# Design review: an antibody Fv against a helix-turn-helix protein

The target is a helix-turn-helix domain-containing protein from Pseudomonadota, and the sequence used may be only one domain of it. The site is a largely helical, highly charged surface.

Target sequence: MRPTTFECLLAHFAGTPMLPIEAVAKYLDIDKDTLISKIHRRKISFTYFRATDGQKGKKFVMVADLADHIDNCREKALEQMAKFPSFAATSEENNSKSE

Starting Fv: VH: EVKLHQSGAELVNPGASVKISCKAPGYVSIYDDIEWVKQRPGHGLEWIGEINLYNGETNYNEKFKDKATFTADTSSNTAYMQLSSLTSDDSAVYYCAKDNVKYWGQGTTVTVSS VL: DIELTQSPSSMYASLGERVTITCKASQDIQDLLNWFQQKPGKSPKTLIYHASELADGVPSRFSGSGSGQDYSLIISSLEFEDMGIYYCLQAAAFPSTFGGGTKLELK

Binder residues carry H: for the heavy chain or L: for the light chain, numbered sequentially along each, and target residues have no prefix. The site runs from an acidic stretch (Asp29, Asp31, Asp33) to a basic one (Lys38, Arg41, Lys43), with His40, Lys56 and a pocket around Leu28, Ile30 and Ile44 also in reach.

All structures here were computed, and every verdict on binding rests on a prediction, with nothing measured. Each step mutated the incumbent, the best design up to that point, and was compared with it.

## CDR-H3 and CDR-L3

In step 1, H:Asp99Ser gave a better predicted binder and became the incumbent. Both the old and new CDR-H3 side chains only grazed Asp31 and Thr34, but nearby H:Lys102 now packed against Asp33. Removing a negative charge beside the acidic stretch plausibly eased repulsion and let the loop settle.

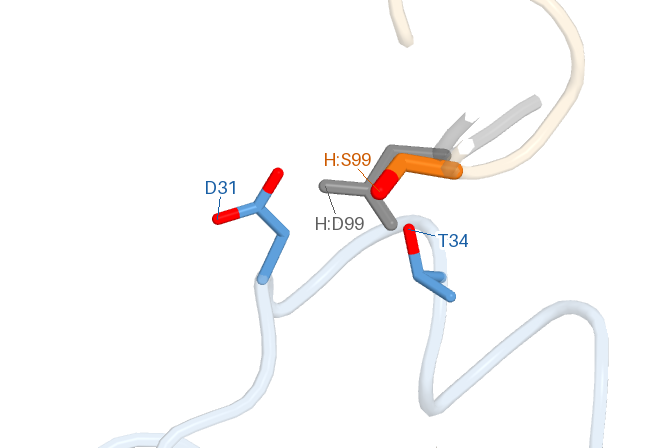
H:Asp99Ser near target Asp31 and Thr34, with the old side chain in gray, the new one in orange and target residues in blue. The close-ups each come from a single predicted structure, whose polar contacts are dashed; a bond that most other predictions lack is treated as absent in the text.

Step 2, H:Tyr103Ser/L:Ala93Ser, produced a poorer predicted binder. H:Tyr103 had brushed Asp31, whereas serine made no lasting contact. In CDR-L3, position 93 lost its backbone hydrogen bond to Arg41, and L:Phe94 came away from Arg41 and Lys43. A salt bridge from L:Glu53 to Lys32 appeared, but the looser hold on Arg41 may have mattered more. Neither mutation can be blamed individually.

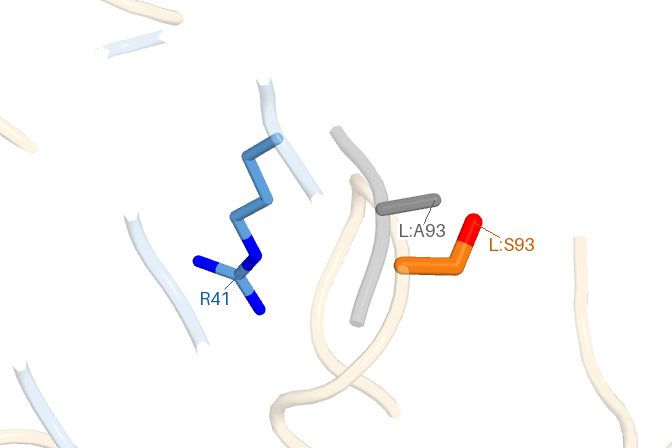
L:Ala93Ser beside target Arg41.

## The pocket beneath CDR-H1

H:Tyr31Phe, in step 3, left predicted binding about the same and was not kept. The tyrosine had nestled against Leu28, Ile30, Lys38, Ile44 and His69, hydrogen bonding to His69 and through a backbone contact to Lys38. Phenylalanine retained only the packing on Leu28. New hydrogen bonds from H:Ser29 to the backbone of Leu28 and Asp29, and packing of H:Asn100 on Thr34, may have offset the loss.

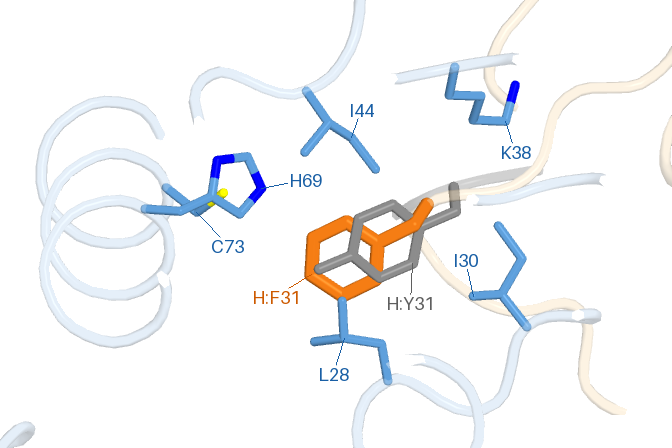
H:Tyr31Phe among target Leu28, Ile30, Lys38, Ile44, His69 and Cys73.

## CDR-H3 beside Asp31

Step 4 introduced H:Ser99Asn, and the result was a poorer predicted binder. Asparagine skimmed Asp33 as well as Asp31 and Thr34, while H:Lys102 lost its packing on Asp33. Asparagine is neutral but about as large as the original aspartate, so serine's advantage may lie in size as well as charge.

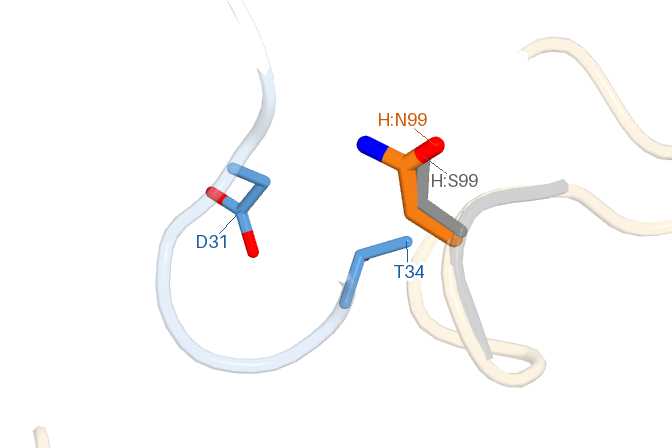
H:Ser99Asn near target Asp31 and Thr34.

## CDR-H1 beside Asp29

With H:Ser29Asn in step 5, predicted binding was essentially unchanged, and the incumbent stayed. Serine had no consistent partner, and asparagine reached the backbone of Asp29 with a hydrogen bond. Such a bond at an interface's edge may do little more than replace one to water.

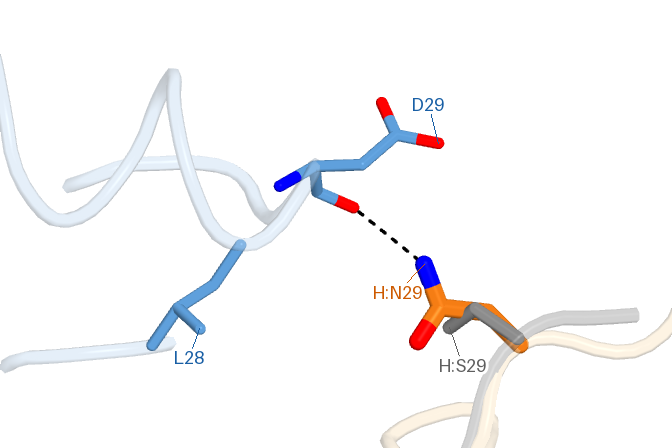
H:Ser29Asn next to target Leu28 and Asp29.

## Around Arg41 and Lys43

Step 6, H:Glu50Gln, made neither a better nor a poorer predicted binder and was set aside. This CDR-H2 glutamate had formed a salt bridge with Lys43, whereas glutamine merely brushed Arg41. H:Asp33 also lost its bridge to Lys43, but H:Glu57 took up the lysine, which suggests that neighbouring acids can stand in for one another.

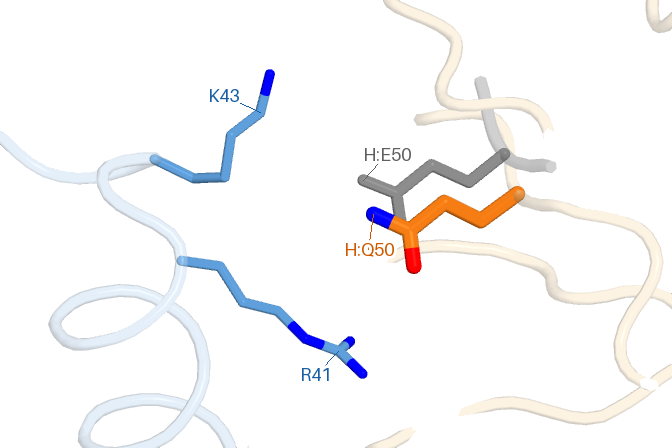
H:Glu50Gln near target Arg41 and Lys43.

L:Phe94Asp also came out level in predicted binding, so step 7 was not carried forward. Phenylalanine had lain against Arg41 and Lys43. Aspartate kept the packing on Arg41 and formed salt bridges with both. However, H:Asp33 lost Lys43, and H:Tyr31 lost its packing on Ile44 and its backbone bond to Lys38. The complementary charge seems to have rearranged the contacts without a net gain.

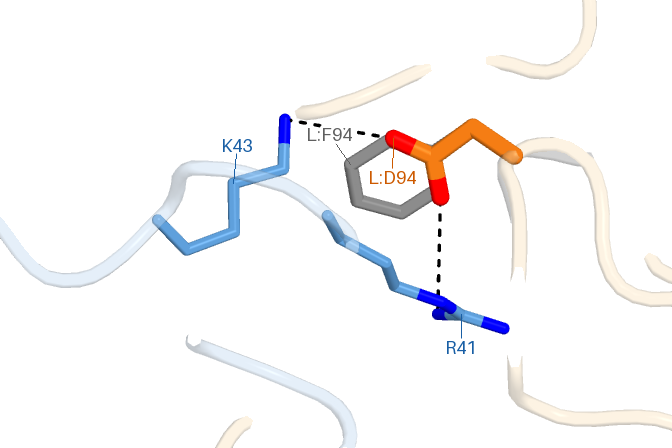
L:Phe94Asp against target Arg41 and Lys43.

## The acidic stretch

A poorer predicted binder came from H:Lys102Ser in step 8. The CDR-H3 lysine had formed salt bridges with Asp31 and Asp33 and rested against Asp33. Serine, short and uncharged, held no steady contact, and the loss of that charge pairing is the likely cause.

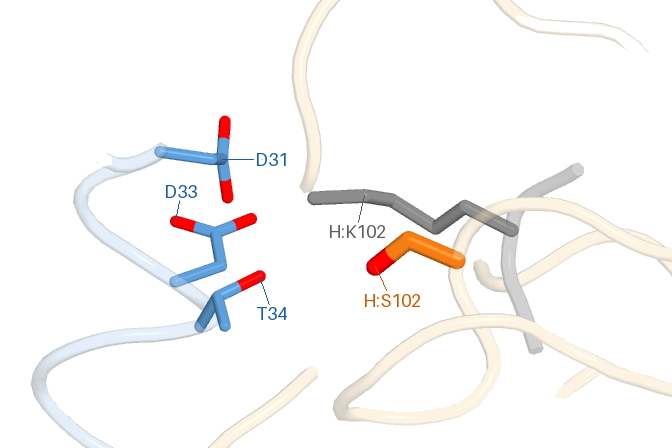
H:Lys102Ser facing target Asp31, Asp33 and Thr34.

Step 9, H:Lys102Arg, likewise made a poorer predicted binder. Arginine preserved the salt bridges to Asp31 and Asp33, but neither it nor L:Tyr49 packed on Asp33 any longer. Positive charge alone was evidently insufficient, and the slimmer lysine probably fits better than a broad guanidinium group.

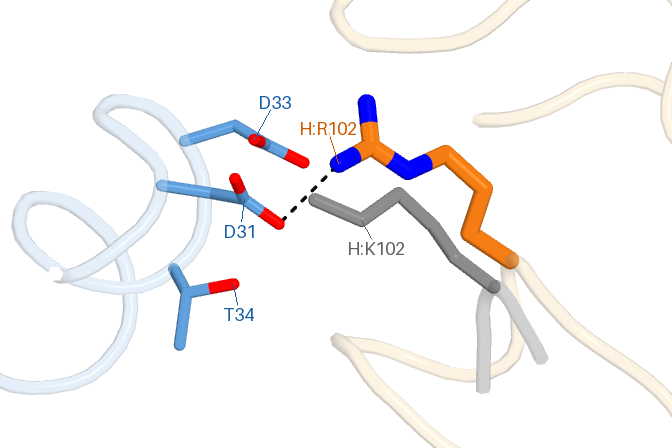
H:Lys102Arg facing target Asp31, Asp33 and Thr34.

In step 10, L:Tyr49Asn yielded a poorer predicted binder. The framework tyrosine had leaned on Asp33, which asparagine scarcely reached. H:Lys102 stopped packing there, and L:Ala93 lost its backbone bond to Arg41. L:Glu53 gained a salt bridge to Lys32 but also came close to the like-charged Asp33. The aromatic ring appears to help seat this part of the target.

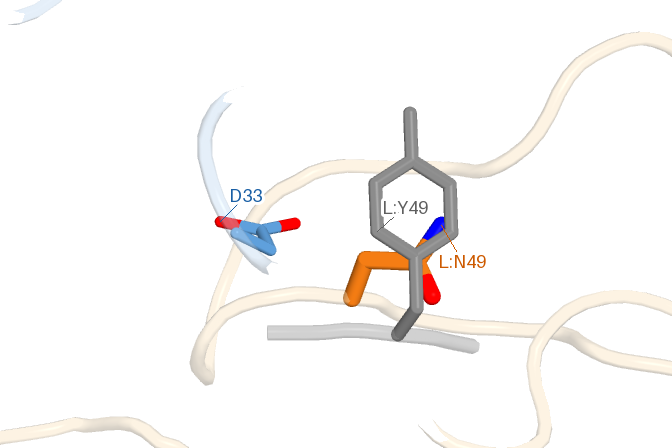
L:Tyr49Asn beside target Asp33.

## Where CDR-H3 meets CDR-L3

The pair H:Ser99Ala/L:Ser96Asp made step 11 a poorer predicted binder. Alanine grazed only Thr34, and the CDR-L3 aspartate turned a hydrogen bond with Arg41 into a salt bridge. Meanwhile H:Asn100 lost its bond to the Asp33 backbone, H:Lys102 its packing on Asp33, and L:Leu32 its packing on Ser37. These losses may have outweighed the new charge pair, though either mutation could have caused them.

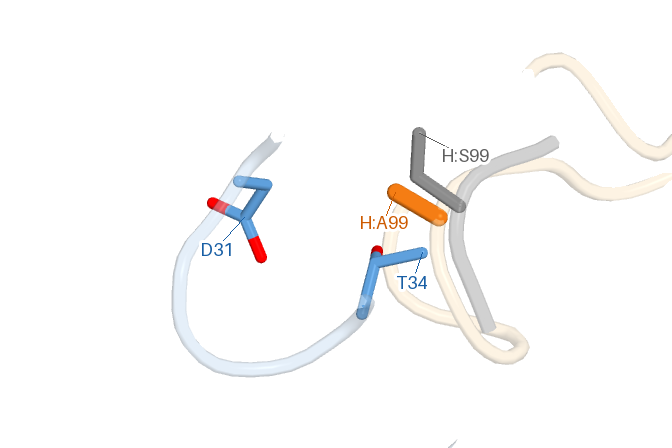
H:Ser99Ala near target Asp31 and Thr34.

Step 12 tried L:Ala91Gly and returned a poorer predicted binder. The backbone hydrogen bonds from this CDR-L3 position to Ser37 and Arg41 survived. The losses were in CDR-H3, where H:Asn100 let go of Ser37 and the Asp33 backbone, and H:Lys102 no longer packed on Asp33. Alanine's methyl group may steady the adjoining loops in a way that flexible glycine cannot.

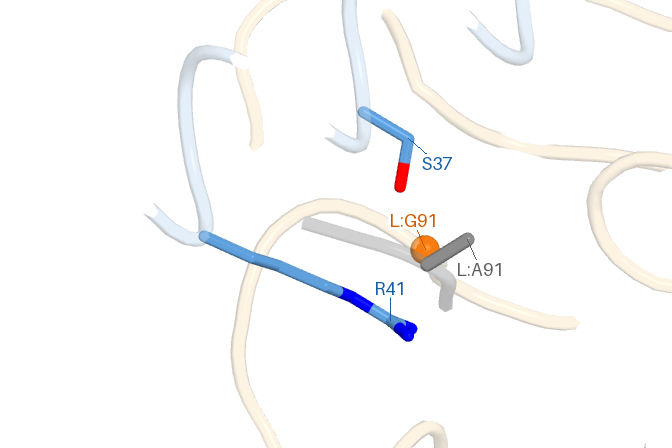
L:Ala91Gly next to target Ser37 and Arg41.

## The light chain at His40 and Arg41

L:Gln30His, in step 13, was a better predicted binder and took over as the incumbent. The CDR-L1 glutamine had packed on His40 and hydrogen bonded to His40 and Tyr48. Histidine kept only the packing. A ring may sit more snugly against His40, but the contacts do not explain the gain.

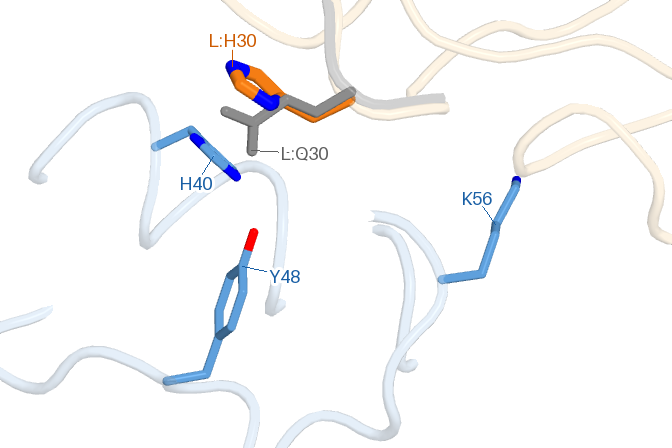
L:Gln30His with target His40, Tyr48 and Lys56.

Step 14, L:Ala92Gln/L:Phe94Leu, delivered a better predicted binder, and both CDR-L3 mutations were carried forward. Alanine had hardly reached His40 or Arg41, while the longer glutamine packed against His40 and hydrogen bonded to it. Leucine stayed on Arg41 but gave up Lys43. H:Lys102 gained a hydrogen bond to Thr34, and H:Asn100 lost its bond to the Asp33 backbone. Fuller contact with His40 is a plausible reason, but neither mutation was tested alone.

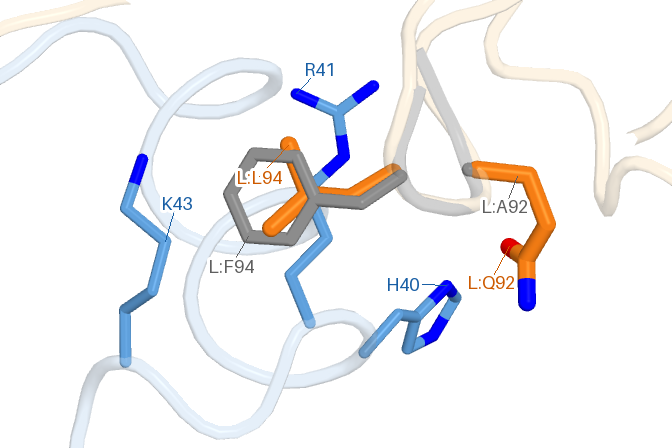
L:Ala92Gln/L:Phe94Leu against target His40, Arg41 and Lys43.

In step 15, L:Ser96Leu gave a far poorer predicted binder. Serine's hydrogen bond to Arg41 was replaced by a glancing contact. H:Glu50 gained salt bridges with Lys38 and Arg41, but H:Ile30 left Cys73, and H:Tyr31 lost its packing on Ile30 and its backbone bond to Lys38. A bulky nonpolar group beside the arginine may have shifted the whole Fv on the target.

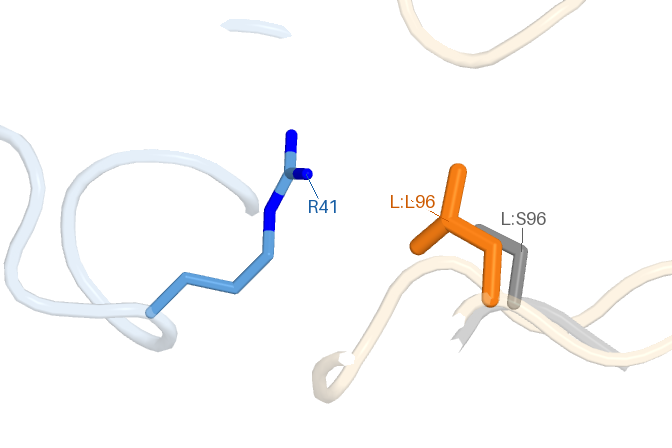
L:Ser96Leu beside target Arg41.

## The resulting complex

The best design was the incumbent from step 14, carrying H:Asp99Ser/L:Gln30His/L:Ala92Gln/L:Phe94Leu. It was a far better predicted binder than the starting Fv, and its interface was modelled with confidence.

Final Fv: VH: EVKLHQSGAELVNPGASVKISCKAPGYVSIYDDIEWVKQRPGHGLEWIGEINLYNGETNYNEKFKDKATFTADTSSNTAYMQLSSLTSDDSAVYYCAKSNVKYWGQGTTVTVSS VL: DIELTQSPSSMYASLGERVTITCKASQDIHDLLNWFQQKPGKSPKTLIYHASELADGVPSRFSGSGSGQDYSLIISSLEFEDMGIYYCLQAQALPSTFGGGTKLELK

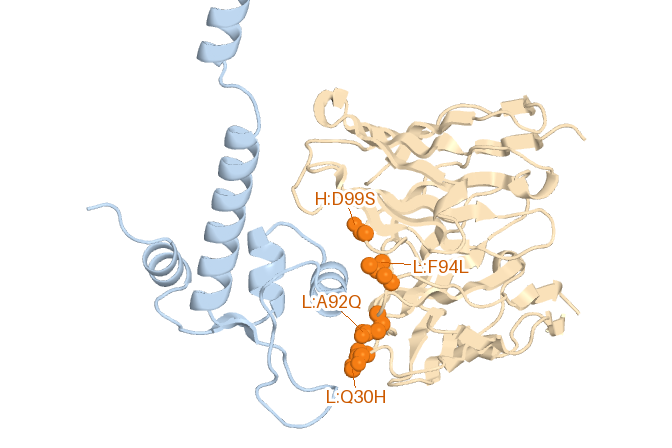
The whole final complex, with the target in pale blue, the binder in pale orange and side chains that differ from the start as orange spheres.

## What the target wants from a binder

At Asp31 and Asp33, the predictions favor lysine at H:102, an aromatic ring at L:49 and a small, neutral serine at H:99. Many of the poorer predicted binders lost the close packing of H:Lys102 on Asp33, so that fit is worth protecting.

At Ser37 and Arg41, they favor a CDR-L3 that bonds through the backbone of L:Ala91 and L:Ala93, with a small polar serine at L:96. At His40, they favor histidine at L:30 and glutamine at L:92, the latter tested only alongside leucine at L:94.

H:Tyr31 fills the pocket, and H:Asp33 and H:Glu50 pair with the basic stretch. Phenylalanine at H:31 and glutamine at H:50 were each tolerated, apparently because other contacts compensated.

The predictions argue against aspartate or asparagine at H:99, serine or arginine at H:102, asparagine at L:49, glycine at L:91 and especially leucine at L:96. Extra salt bridges to Arg41 never came with a predicted gain, so fit appears to matter here as much as charge.